# Designing a minibinder against a DUF600 family protein

This site posed a problem of mixed chemistry. Its strands offered backbone hydrogen bonds amid charged, mostly acidic side chains, while a neighbouring loop set leucines and a tryptophan beside aspartates. A binder had to accommodate polar and nonpolar groups lying close together.

The target was a DUF600 family protein from *Salinimonas sediminis*, possibly a single domain of it, and the binder was a 94-residue miniprotein. All structures and outcomes here were computed rather than measured, and real binding may differ.

Target sequence: MNTMEKQIEILNKLANIMIESYNYKYHKLVCNFELDLEDESVGQEFYSVYDGRRSNLLLDDPDWIVSDLIFDLQNEMYLHTGGRWNAFTLTILQNGESSTDFKYG

Starting binder sequence: SPPPLLEVRYETTVKIDQEALNKLVERLEEALEEEYGLNVELSVKFFPKKDGSIALIITVWVFEGPATENASPEVVKEIIEDIIEDVIEEIEAQ

Modelled complex:
């Protein structure tokens, strides 16, 4: 499996966790990830938006795999692009389309 | 939309599981909005650590509303911090 295929696989796993964590109507779901390389931890902020209103949520991640997925994604993208982002937003729209935003800084 | 009157940022470390963390977020919203009548937006960011602890960053943005009409920002901040501390203590005691 090449690095692009692995990146897509990781993104799909993250998106599925987000979708499975919320059982109500939404216009979008948003998860913000923030990497703390010193502590080897991943900050997580998850929320839904419906009619312009934000509702705070938690990802359903009893095995605590999300942090590992985020570090794996960062490493795969580094191997592919040479860049290392420190924050990442994954957005899922009500129609199932998703988008990513990586912050280098 | 109008900017918030006040931003309160509270950082702490807890040892609770995901179910308790869910209850913490629900209890914070209930206490801030229903019990105290504050017009707020809440953000909870968490960092699970290897030792099983969780670092929490709780941000509360306070908007105009009847409960804050005649209160100073300093008083509102103290009330919000006390609410956060009380909810965390309640959850940790379970």
């Amino acid at each position: 499996m090449n690095t692009m295929e692995k990146q897509i696989e990781i993104l799909n796993k993250l998106a599925n966790i987000m979708i499975e964590s919320y059982n109500y109507k939404y216009h979008k779901l948003v998860c913000n990830f923030e990497l703390d390389l010193e502590d080897e931890s991943v900050g997580q902020e998850f929320y839904s938006v419906y009619d312009g209103r934000r509702s705070n949520l938690l990802l359903d991640d009893p095995d605590w795999i999300v942090s590992d997925l985020i570090f794996d994604l960062q490493n795969e993208m580094y191997l592919h692009t040479g860049g290392r982002w420190n924050a990442f937003t994954l957005t899922i729209l009500q129609n199932g389309e998703s988008s990513t935003d990586f912050k280098y800084g | 939309s109008p900017p918030p009157l006040l931003e309160v940022r509270y950082e702490t470390t807890v040892k609770i599981d995901q179910e308790a963390l869910n209850k913490l977020v629900e209890r914070l919203e209930e206490a801030l909005e229903e019990e105290y009548g504050l017009n707020v937006e809440l953000s909870v960011k968490f960092f699970p650590k290897k030792d099983g602890s969780i670092a929490l960053i709780i941000t509360v943005w306070v908007f105009e509303g009847p409960a804050t009409e005649n209160a100073s920002p300093e008083v509102v901040k103290e009330i919000i911090e006390d609410i956060i501390e009380d909810v965390i203590e309640e959850i940790e005691a379970q």

The starting design met the target mainly through its first helix and second strand. Every mutation below was made in the binder, on the best design so far.

## Variant 1

In the first helix, Gln18 and Val25 were both changed to Phe. Gln18 had hydrogen-bonded to the backbone of target Asp61 and rested against Trp64, while Val25 had only grazed target Asn56.

The change was predicted to help binding greatly, and this became the best design so far. Phe18 lay across target Leu58, Asp60, Asp61, Pro62 and Trp64, and Phe25 covered Asn56, Leu57 and Leu58. Binder Leu21 and Ile54 also reached target Trp64. Burying this nonpolar patch probably outweighed the hydrogen bonds that were lost.

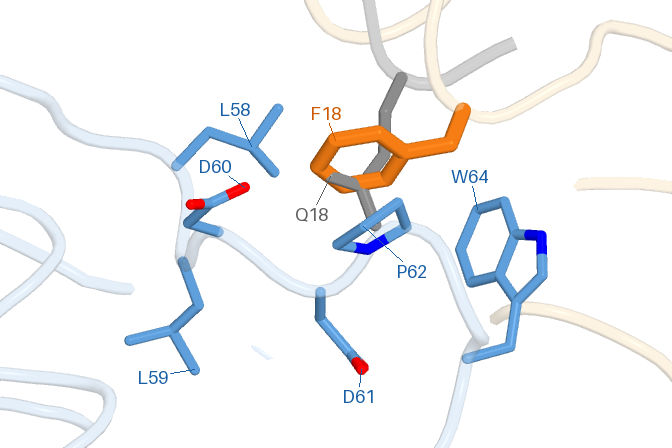
Gln18 to Phe beside target Leu58, Pro62 and Trp64, with the old side chain in gray, the new one in orange and target residues in blue. These views use one predicted model apiece and draw its polar contacts as dashes; some don't hold up in repeat predictions, and the text doesn't count them.

## Variant 2

Phe18, spread over the target loop, went to Leu. Glu41, a second-strand residue touching target Arg54 and salt-bridged to Arg53, went to Asp.

The model rated this variant far less potent than the best design so far. Leu18 touched only target Trp64, which binder Leu21 and Ile54 no longer reached, and Asp41 made no lasting contact. Both replacements may have been too small to reach the old partners.

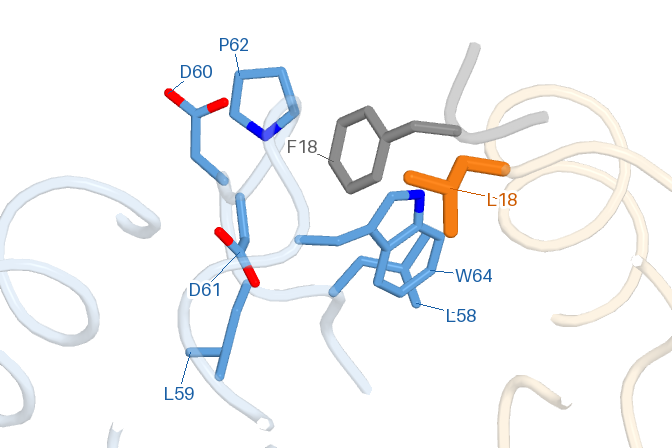
Phe18 to Leu, with target Leu58, Pro62 and Trp64.

## Variant 3

Ser43 went to Phe and Phe46 to Ile in the second strand, and Ile54 to Phe in the third. Ser43 had hydrogen-bonded to target Glu45, Phe46 had contacted target Gln44 and Leu58, and Ile54 had touched target Trp64.

These mutations were predicted to be detrimental to binding. Phe43 traded its hydrogen bond for contact with target Arg54. Ile46 kept only the backbone bond to target Gln44, and Phe54 stayed against Trp64. The lost hydrogen bond and thinner packing were both plausible costs.

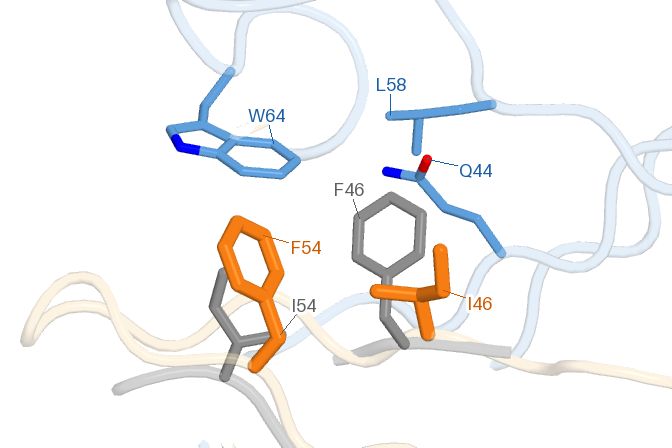
Phe46 to Ile and Ile54 to Phe, with target Gln44, Leu58 and Trp64.

## Variant 4

Along the second strand, Phe46 went to Trp, Phe47 to Gln and Lys49 to Arg. Phe46 had touched target Gln44 and Leu58, Phe47 had covered Glu34 and Ser41 through Gly43, and Lys49 had paired with Asp39.

The modelled association seemed to hold, and the mutations were not kept. Trp46 reached further, to target Glu45 and Leu59, Gln47 hydrogen-bonded to Asp36 and Ser41, and Arg49 preserved the salt bridge. The new contacts may have merely offset the loss of the ring at position 47.

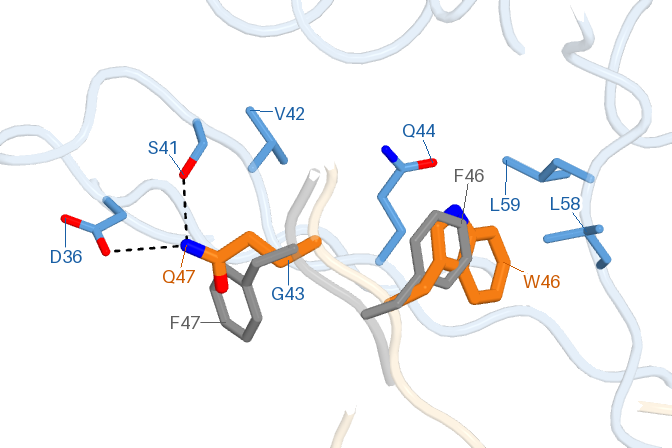
Phe46 to Trp and Phe47 to Gln, with target Asp36, Ser41, Gln44 and Leu59.

## Variant 5

Two loop residues changed, Ser1 to Gln and Lys50 to Asn. Ser1 had no regular partner, while Lys50 had formed a salt bridge with target Glu40.

The change was computed to be neutral for binding and was set aside. Gln1 brushed target Gly52, and Asn50 barely met Asp39 and Glu40. The salt bridge apparently contributed little, as is common where water competes for the charges.

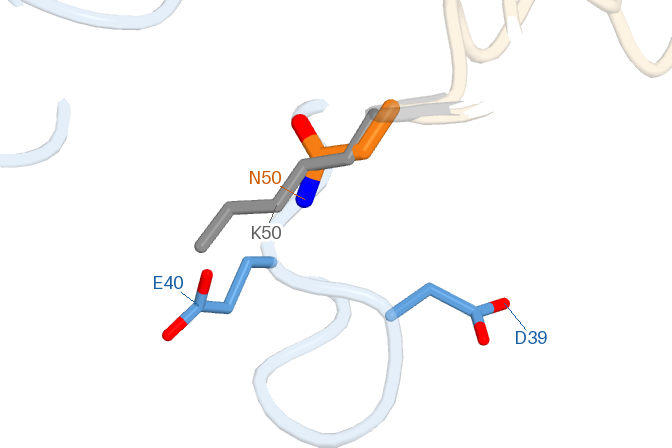
Lys50 to Asn, with target Asp39 and Glu40.

## Variant 6

The single mutation was Leu21 to Val in the first helix. Leu21 had sat against target Leu58 and Trp64.

This was expected to leave the binder far less potent. Val21 still touched target Leu58 but not Trp64, and binder Asn22 lost Leu58. The shorter side chain probably left a gap in the hydrophobic cluster, and valine also suits helices less well.

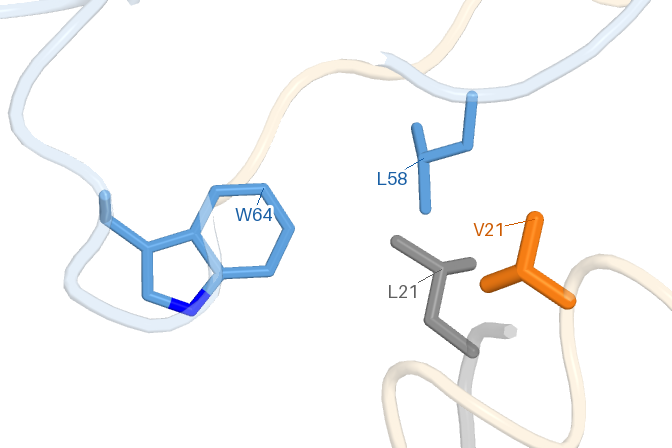
Leu21 to Val, with target Leu58 and Trp64.

## Variant 7

Glu41 went to Arg and Phe47 to Tyr. Glu41 had lain against target Arg53 and Arg54, and Phe47 against target Glu34 and Ser41 through Gly43.

The pair was predicted to be strongly detrimental. Tyr47 retained most of its packing and hydrogen-bonded to target Glu34. Arg41 lost the salt bridge and put a positive charge beside target Arg54, making repulsion the likelier cause, though it was not tested alone.

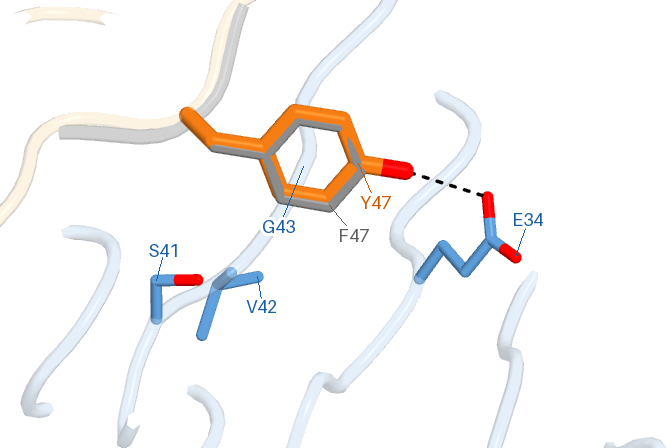
Phe47 to Tyr, with target Glu34, Ser41, Val42 and Gly43.

## Variant 8

Val44 and Lys49 both went to Leu. Val44 had made a backbone hydrogen bond to target Asn56, and Lys49 a salt bridge to target Asp39.

The predicted association deteriorated sharply. Leu44 pressed against target Leu58, while binder Phe18 and Phe25 both lost that residue. Leu49 only skimmed target Ser41. Crowding around Leu58 may have displaced the rings, with the missing salt bridge a possible further cost.

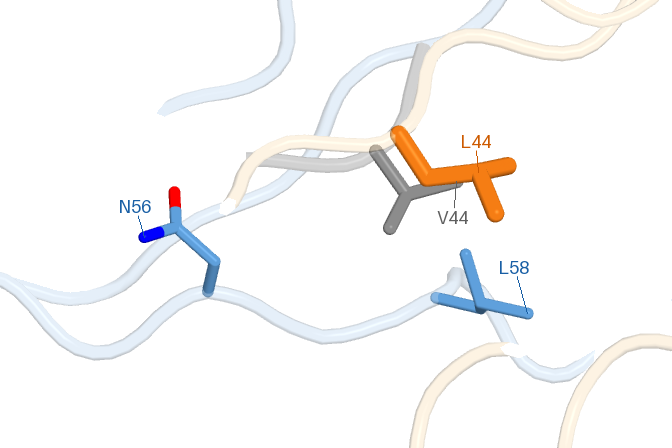
Val44 to Leu, with target Asn56 and Leu58.

## Variant 9

Phe18 went to Met, Phe25 to Arg and Lys50 to Met. The rings had covered much of the target from Asn56 to Trp64, and Lys50 had paired with target Glu40.

The change was predicted to hurt binding badly. Met18 touched only target Trp64, and Met50 hardly reached the target. Arg25 hydrogen-bonded to the backbone of target Asn56 and touched Leu57, but missed Leu58. Uncovering that leucine probably cost more than the new bond repaid.

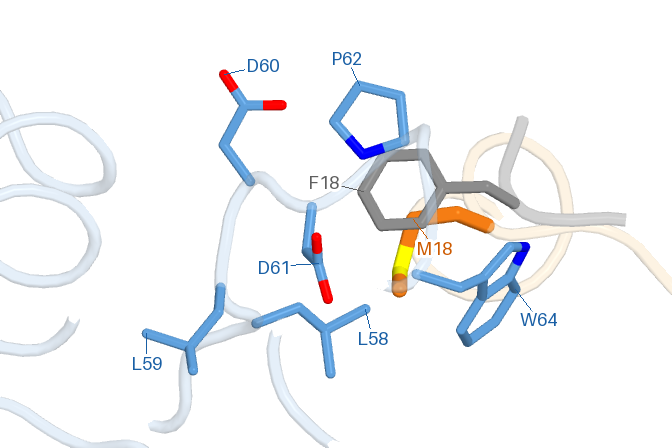
Phe18 to Met, with target Leu58, Pro62 and Trp64.

## Variant 10

Phe25, which lay over target Asn56, Leu57 and Leu58, was changed to Val.

The reversion was modelled as less potent than the best design so far. Val25 again just grazed target Asn56, and binder Leu21 lost target Trp64. This isolated a contribution from Phe25, probably through burial of the leucines. The drop was smaller than the gain in variant 1, suggesting that Phe18 contributed too.

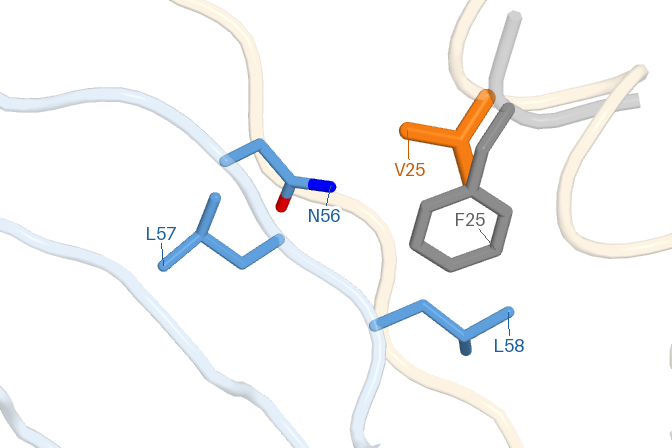
Phe25 to Val, with target Asn56, Leu57 and Leu58.

## Variant 11

Phe46 went to His. Phe46 had paired backbone to backbone with target Gln44 and leaned on both Gln44 and Leu58.

The mutation was predicted to be beneficial, and this became the best design so far. His46 kept both interactions with target Gln44 but left Leu58, while binder Lys45 gained contact with target Gly43. A compact polar ring may have suited the glutamine, but the contacts did not clearly explain the gain.

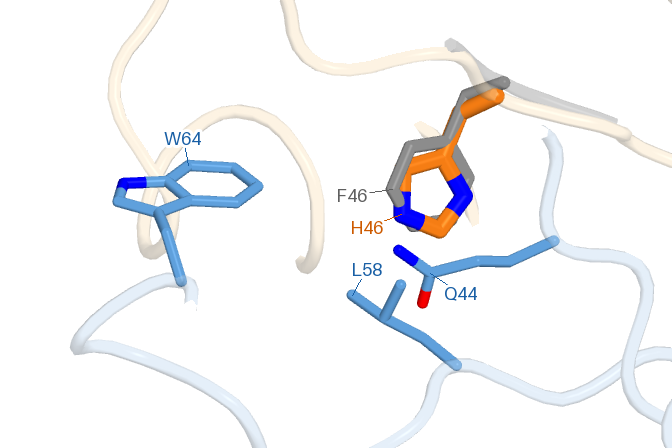
Phe46 to His, with target Gln44, Leu58 and Trp64.

## Variant 12

Glu41 went to Ala, Leu42 to Gln and Phe47 to His. Glu41 had touched target Arg54, Leu42 target Asn56, and Phe47 target Glu34, Val42 and Gly43.

The computed association seemed to deteriorate greatly. Ala41 had no stable partner and Gln42 made only glancing contact. His47 hydrogen-bonded to the backbone of target Gly43 but lost Glu34. Reduced packing along the strand was a likely cause, though no single mutation could be blamed.

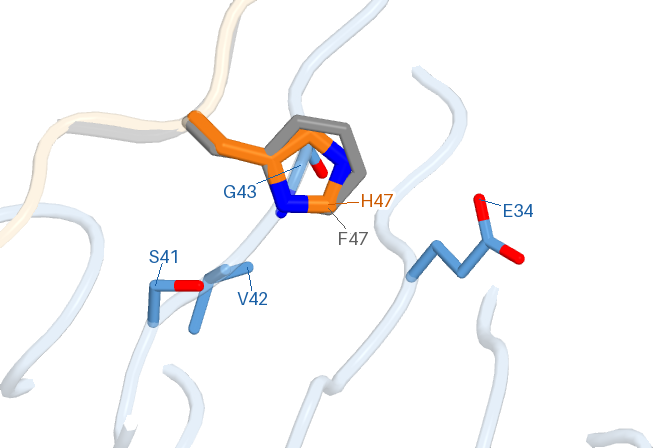
Phe47 to His, with target Glu34, Val42 and Gly43.

## Variant 13

Phe25 went to Leu, His46 to Lys and Lys50 to Arg. Phe25 had covered target Asn56 through Leu58, His46 had paired with target Gln44, and Lys50 with target Glu40.

The change was expected to hurt binding severely. Lys46 and Arg50 retained their partners, but Leu25 touched only target Leu58. Binder Phe18 lost target Leu58, and Leu21 lost Trp64. A loosened hydrophobic cluster seemed the most plausible explanation.

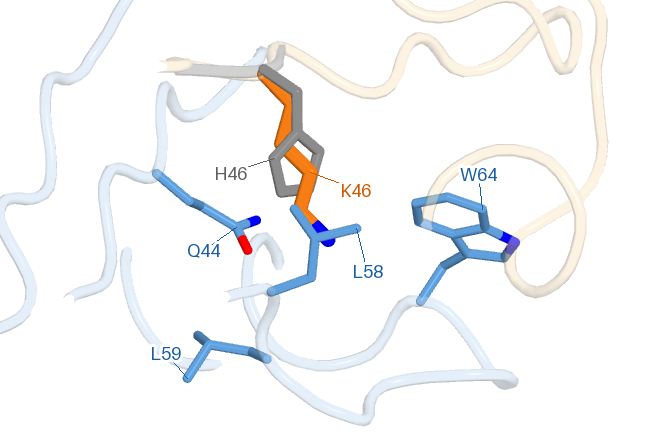
His46 to Lys, with target Gln44, Leu58, Leu59 and Trp64.

## Variant 14

Val44 went to Ile, and Ile83 in the second helix went to Val. Val44 had rested on target Asn56 and bonded to it through its backbone, while Ile83 had no regular target contact.

The variant was predicted to be far less potent. Ile44 barely met target Gln44, the backbone bond to Asn56 shifted to binder Leu42, and Val83 stayed off the interface. As in variant 8, extra bulk at position 44 may have fitted poorly, although Val83 could also have disturbed the binder's own packing.

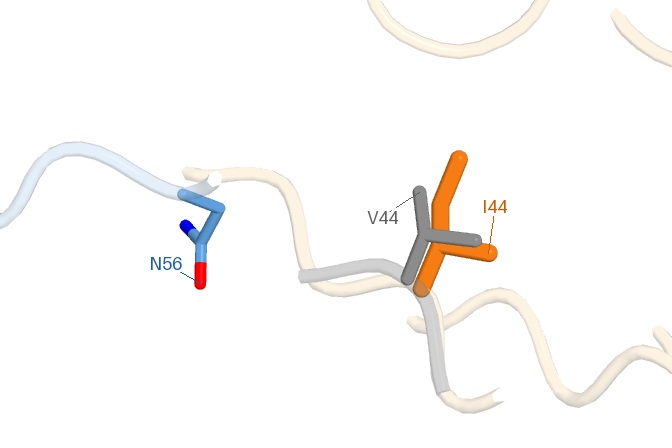
Val44 to Ile, with target Asn56.

## Variant 15

Glu29 in the first helix went to Asn. It had hydrogen-bonded to target Asn56 in the starting design but no longer had a consistent partner.

The mutation was predicted to be neutral and was not carried forward. Asn29 only brushed target Asn56, so this position apparently bore little of the interface.

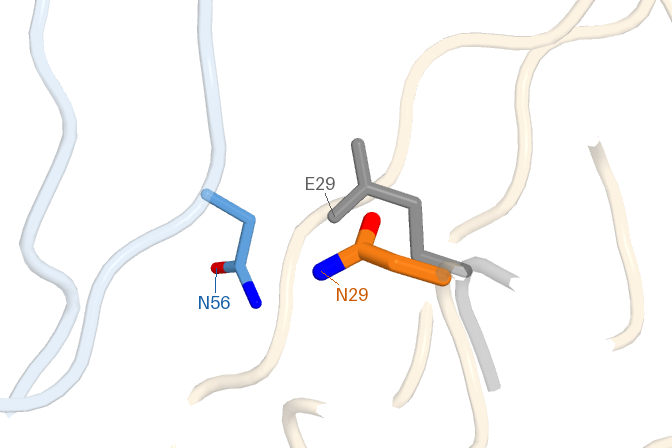
Glu29 to Asn, with target Asn56.

## Variant 16

Phe18 went to Ile and Leu42 to Ala. Phe18 had spanned target Leu58, Asp60 through Pro62, and Trp64, while Leu42 had touched target Asn56.

The modelled association weakened markedly. Ile18 scarcely reached target Leu58, and binder Leu21 lost target Trp64. Ala42 took over the backbone bond to target Asn56 from binder Val44. An aliphatic side chain again seemed unable to replace the broad ring at position 18, though the smaller Ala42 may have shared the cost.

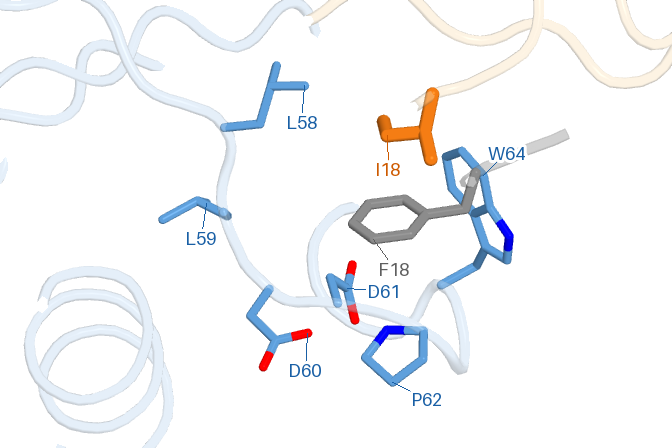
Phe18 to Ile, with target Leu58, Pro62 and Trp64.

## Variant 17

Phe18 went to Arg, Leu21 to Phe and Phe47 to Trp. The first two had shared target Leu58 and Trp64, and Phe47 had covered target Glu34, Val42 and Gly43.

The change was computed to hurt binding heavily. Arg18 left the loop and bonded to the backbone of target Ser21. Phe21 touched target Leu57 and Leu58, and Trp47 kept the old partners. Binder positions 18, 21 and 54 all lost target Trp64, suggesting that the helix had shifted off that patch.

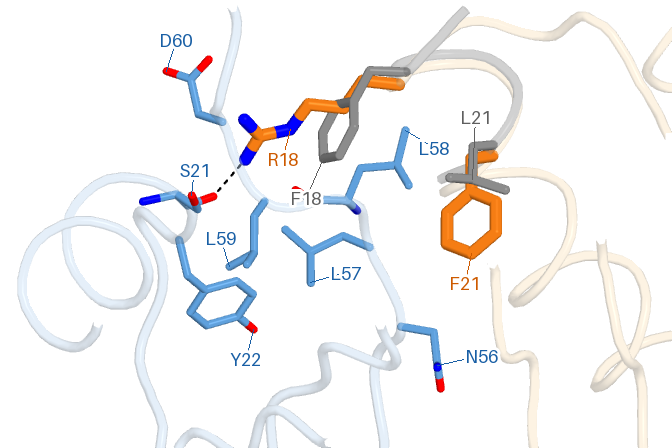
Phe18 to Arg and Leu21 to Phe, with the old binder laid onto the new pose near target Ser21, Leu57 and Leu58.

## Variant 18

Asn22 went to Lys, Leu38 to Asp and Lys45 to Trp. Asn22 had touched target Leu58, and Leu38, in a loop, had no steady partner. Lys45 had lain along target Gly43 through Glu45 and formed a salt bridge with Glu34.

The model rated this variant more potent, and all three mutations were kept. Lys22 stayed on target Leu58, and Asp38 met Arg53 through packing and a backbone hydrogen bond. Trp45 spread over target Asn32 through Glu34 and Gly43 through Glu45, while binder Phe47 lost Glu34 and Val42, and Phe25 lost Asn56. The indole may have exploited the room above target Gly43, but its share of the gain was not isolated.

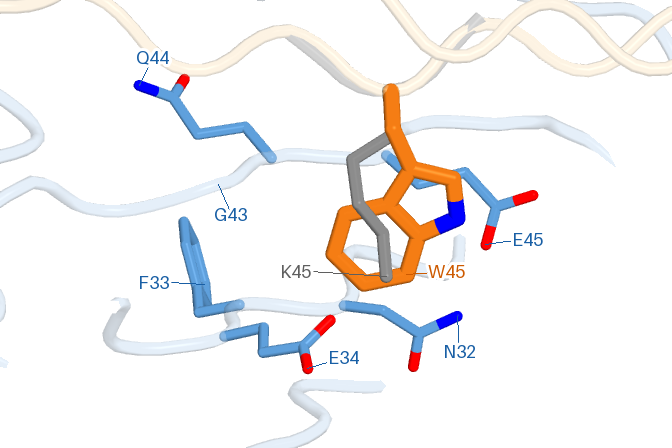
Lys45 to Trp, with target Asn32, Phe33, Glu34, Gly43, Gln44 and Glu45.

## The final design

Variant 18 was the best overall, carrying Phe18, Lys22, Phe25, Asp38, Trp45 and His46. It was predicted to bind far better than the starting design, with a confidently modelled interface.

Final binder sequence: SPPPLLEVRYETTVKIDFEALKKLFERLEEALEEEYGDNVELSVWHFPKKDGSIALIITVWVFEGPATENASPEVVKEIIEDIIEDVIEEIEAQ

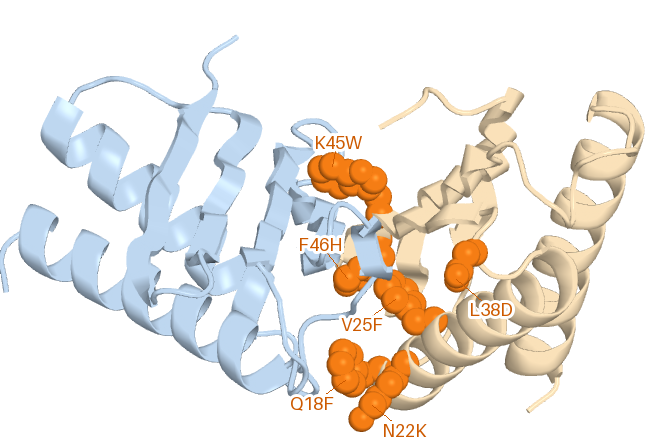
The final complex, with the target in pale blue, the binder in pale orange and side chains that differ from the start as orange spheres.

## What this target wants from a binder

The predictions favored a hydrophobic helix face over target Leu57, Leu58, Pro62 and Trp64, built from binder Phe18, Leu21 and Phe25 and supported by Ile54. Shortening residue 21 or 25 alone weakened predicted binding, as did every combination that replaced Phe18.

Along the binder strand, they favored backbone bonds from Val44 to target Asn56 and from His46 to target Gln44, with Ser43 bonding to target Glu45. Trp45 across the target's strands and Asp38 beside target Arg53 were favored as part of a combination, as was Lys22. Binder positions 29 and 50 appeared tolerant.

The predictions argued against smaller or charged replacements for the helix rings and against opening gaps around target Leu58 and Trp64. Less certainly, since these were tested only in combinations, they disfavored extra bulk at binder position 44, shortening Glu41 or Leu42, and placing a positive charge beside target Arg54.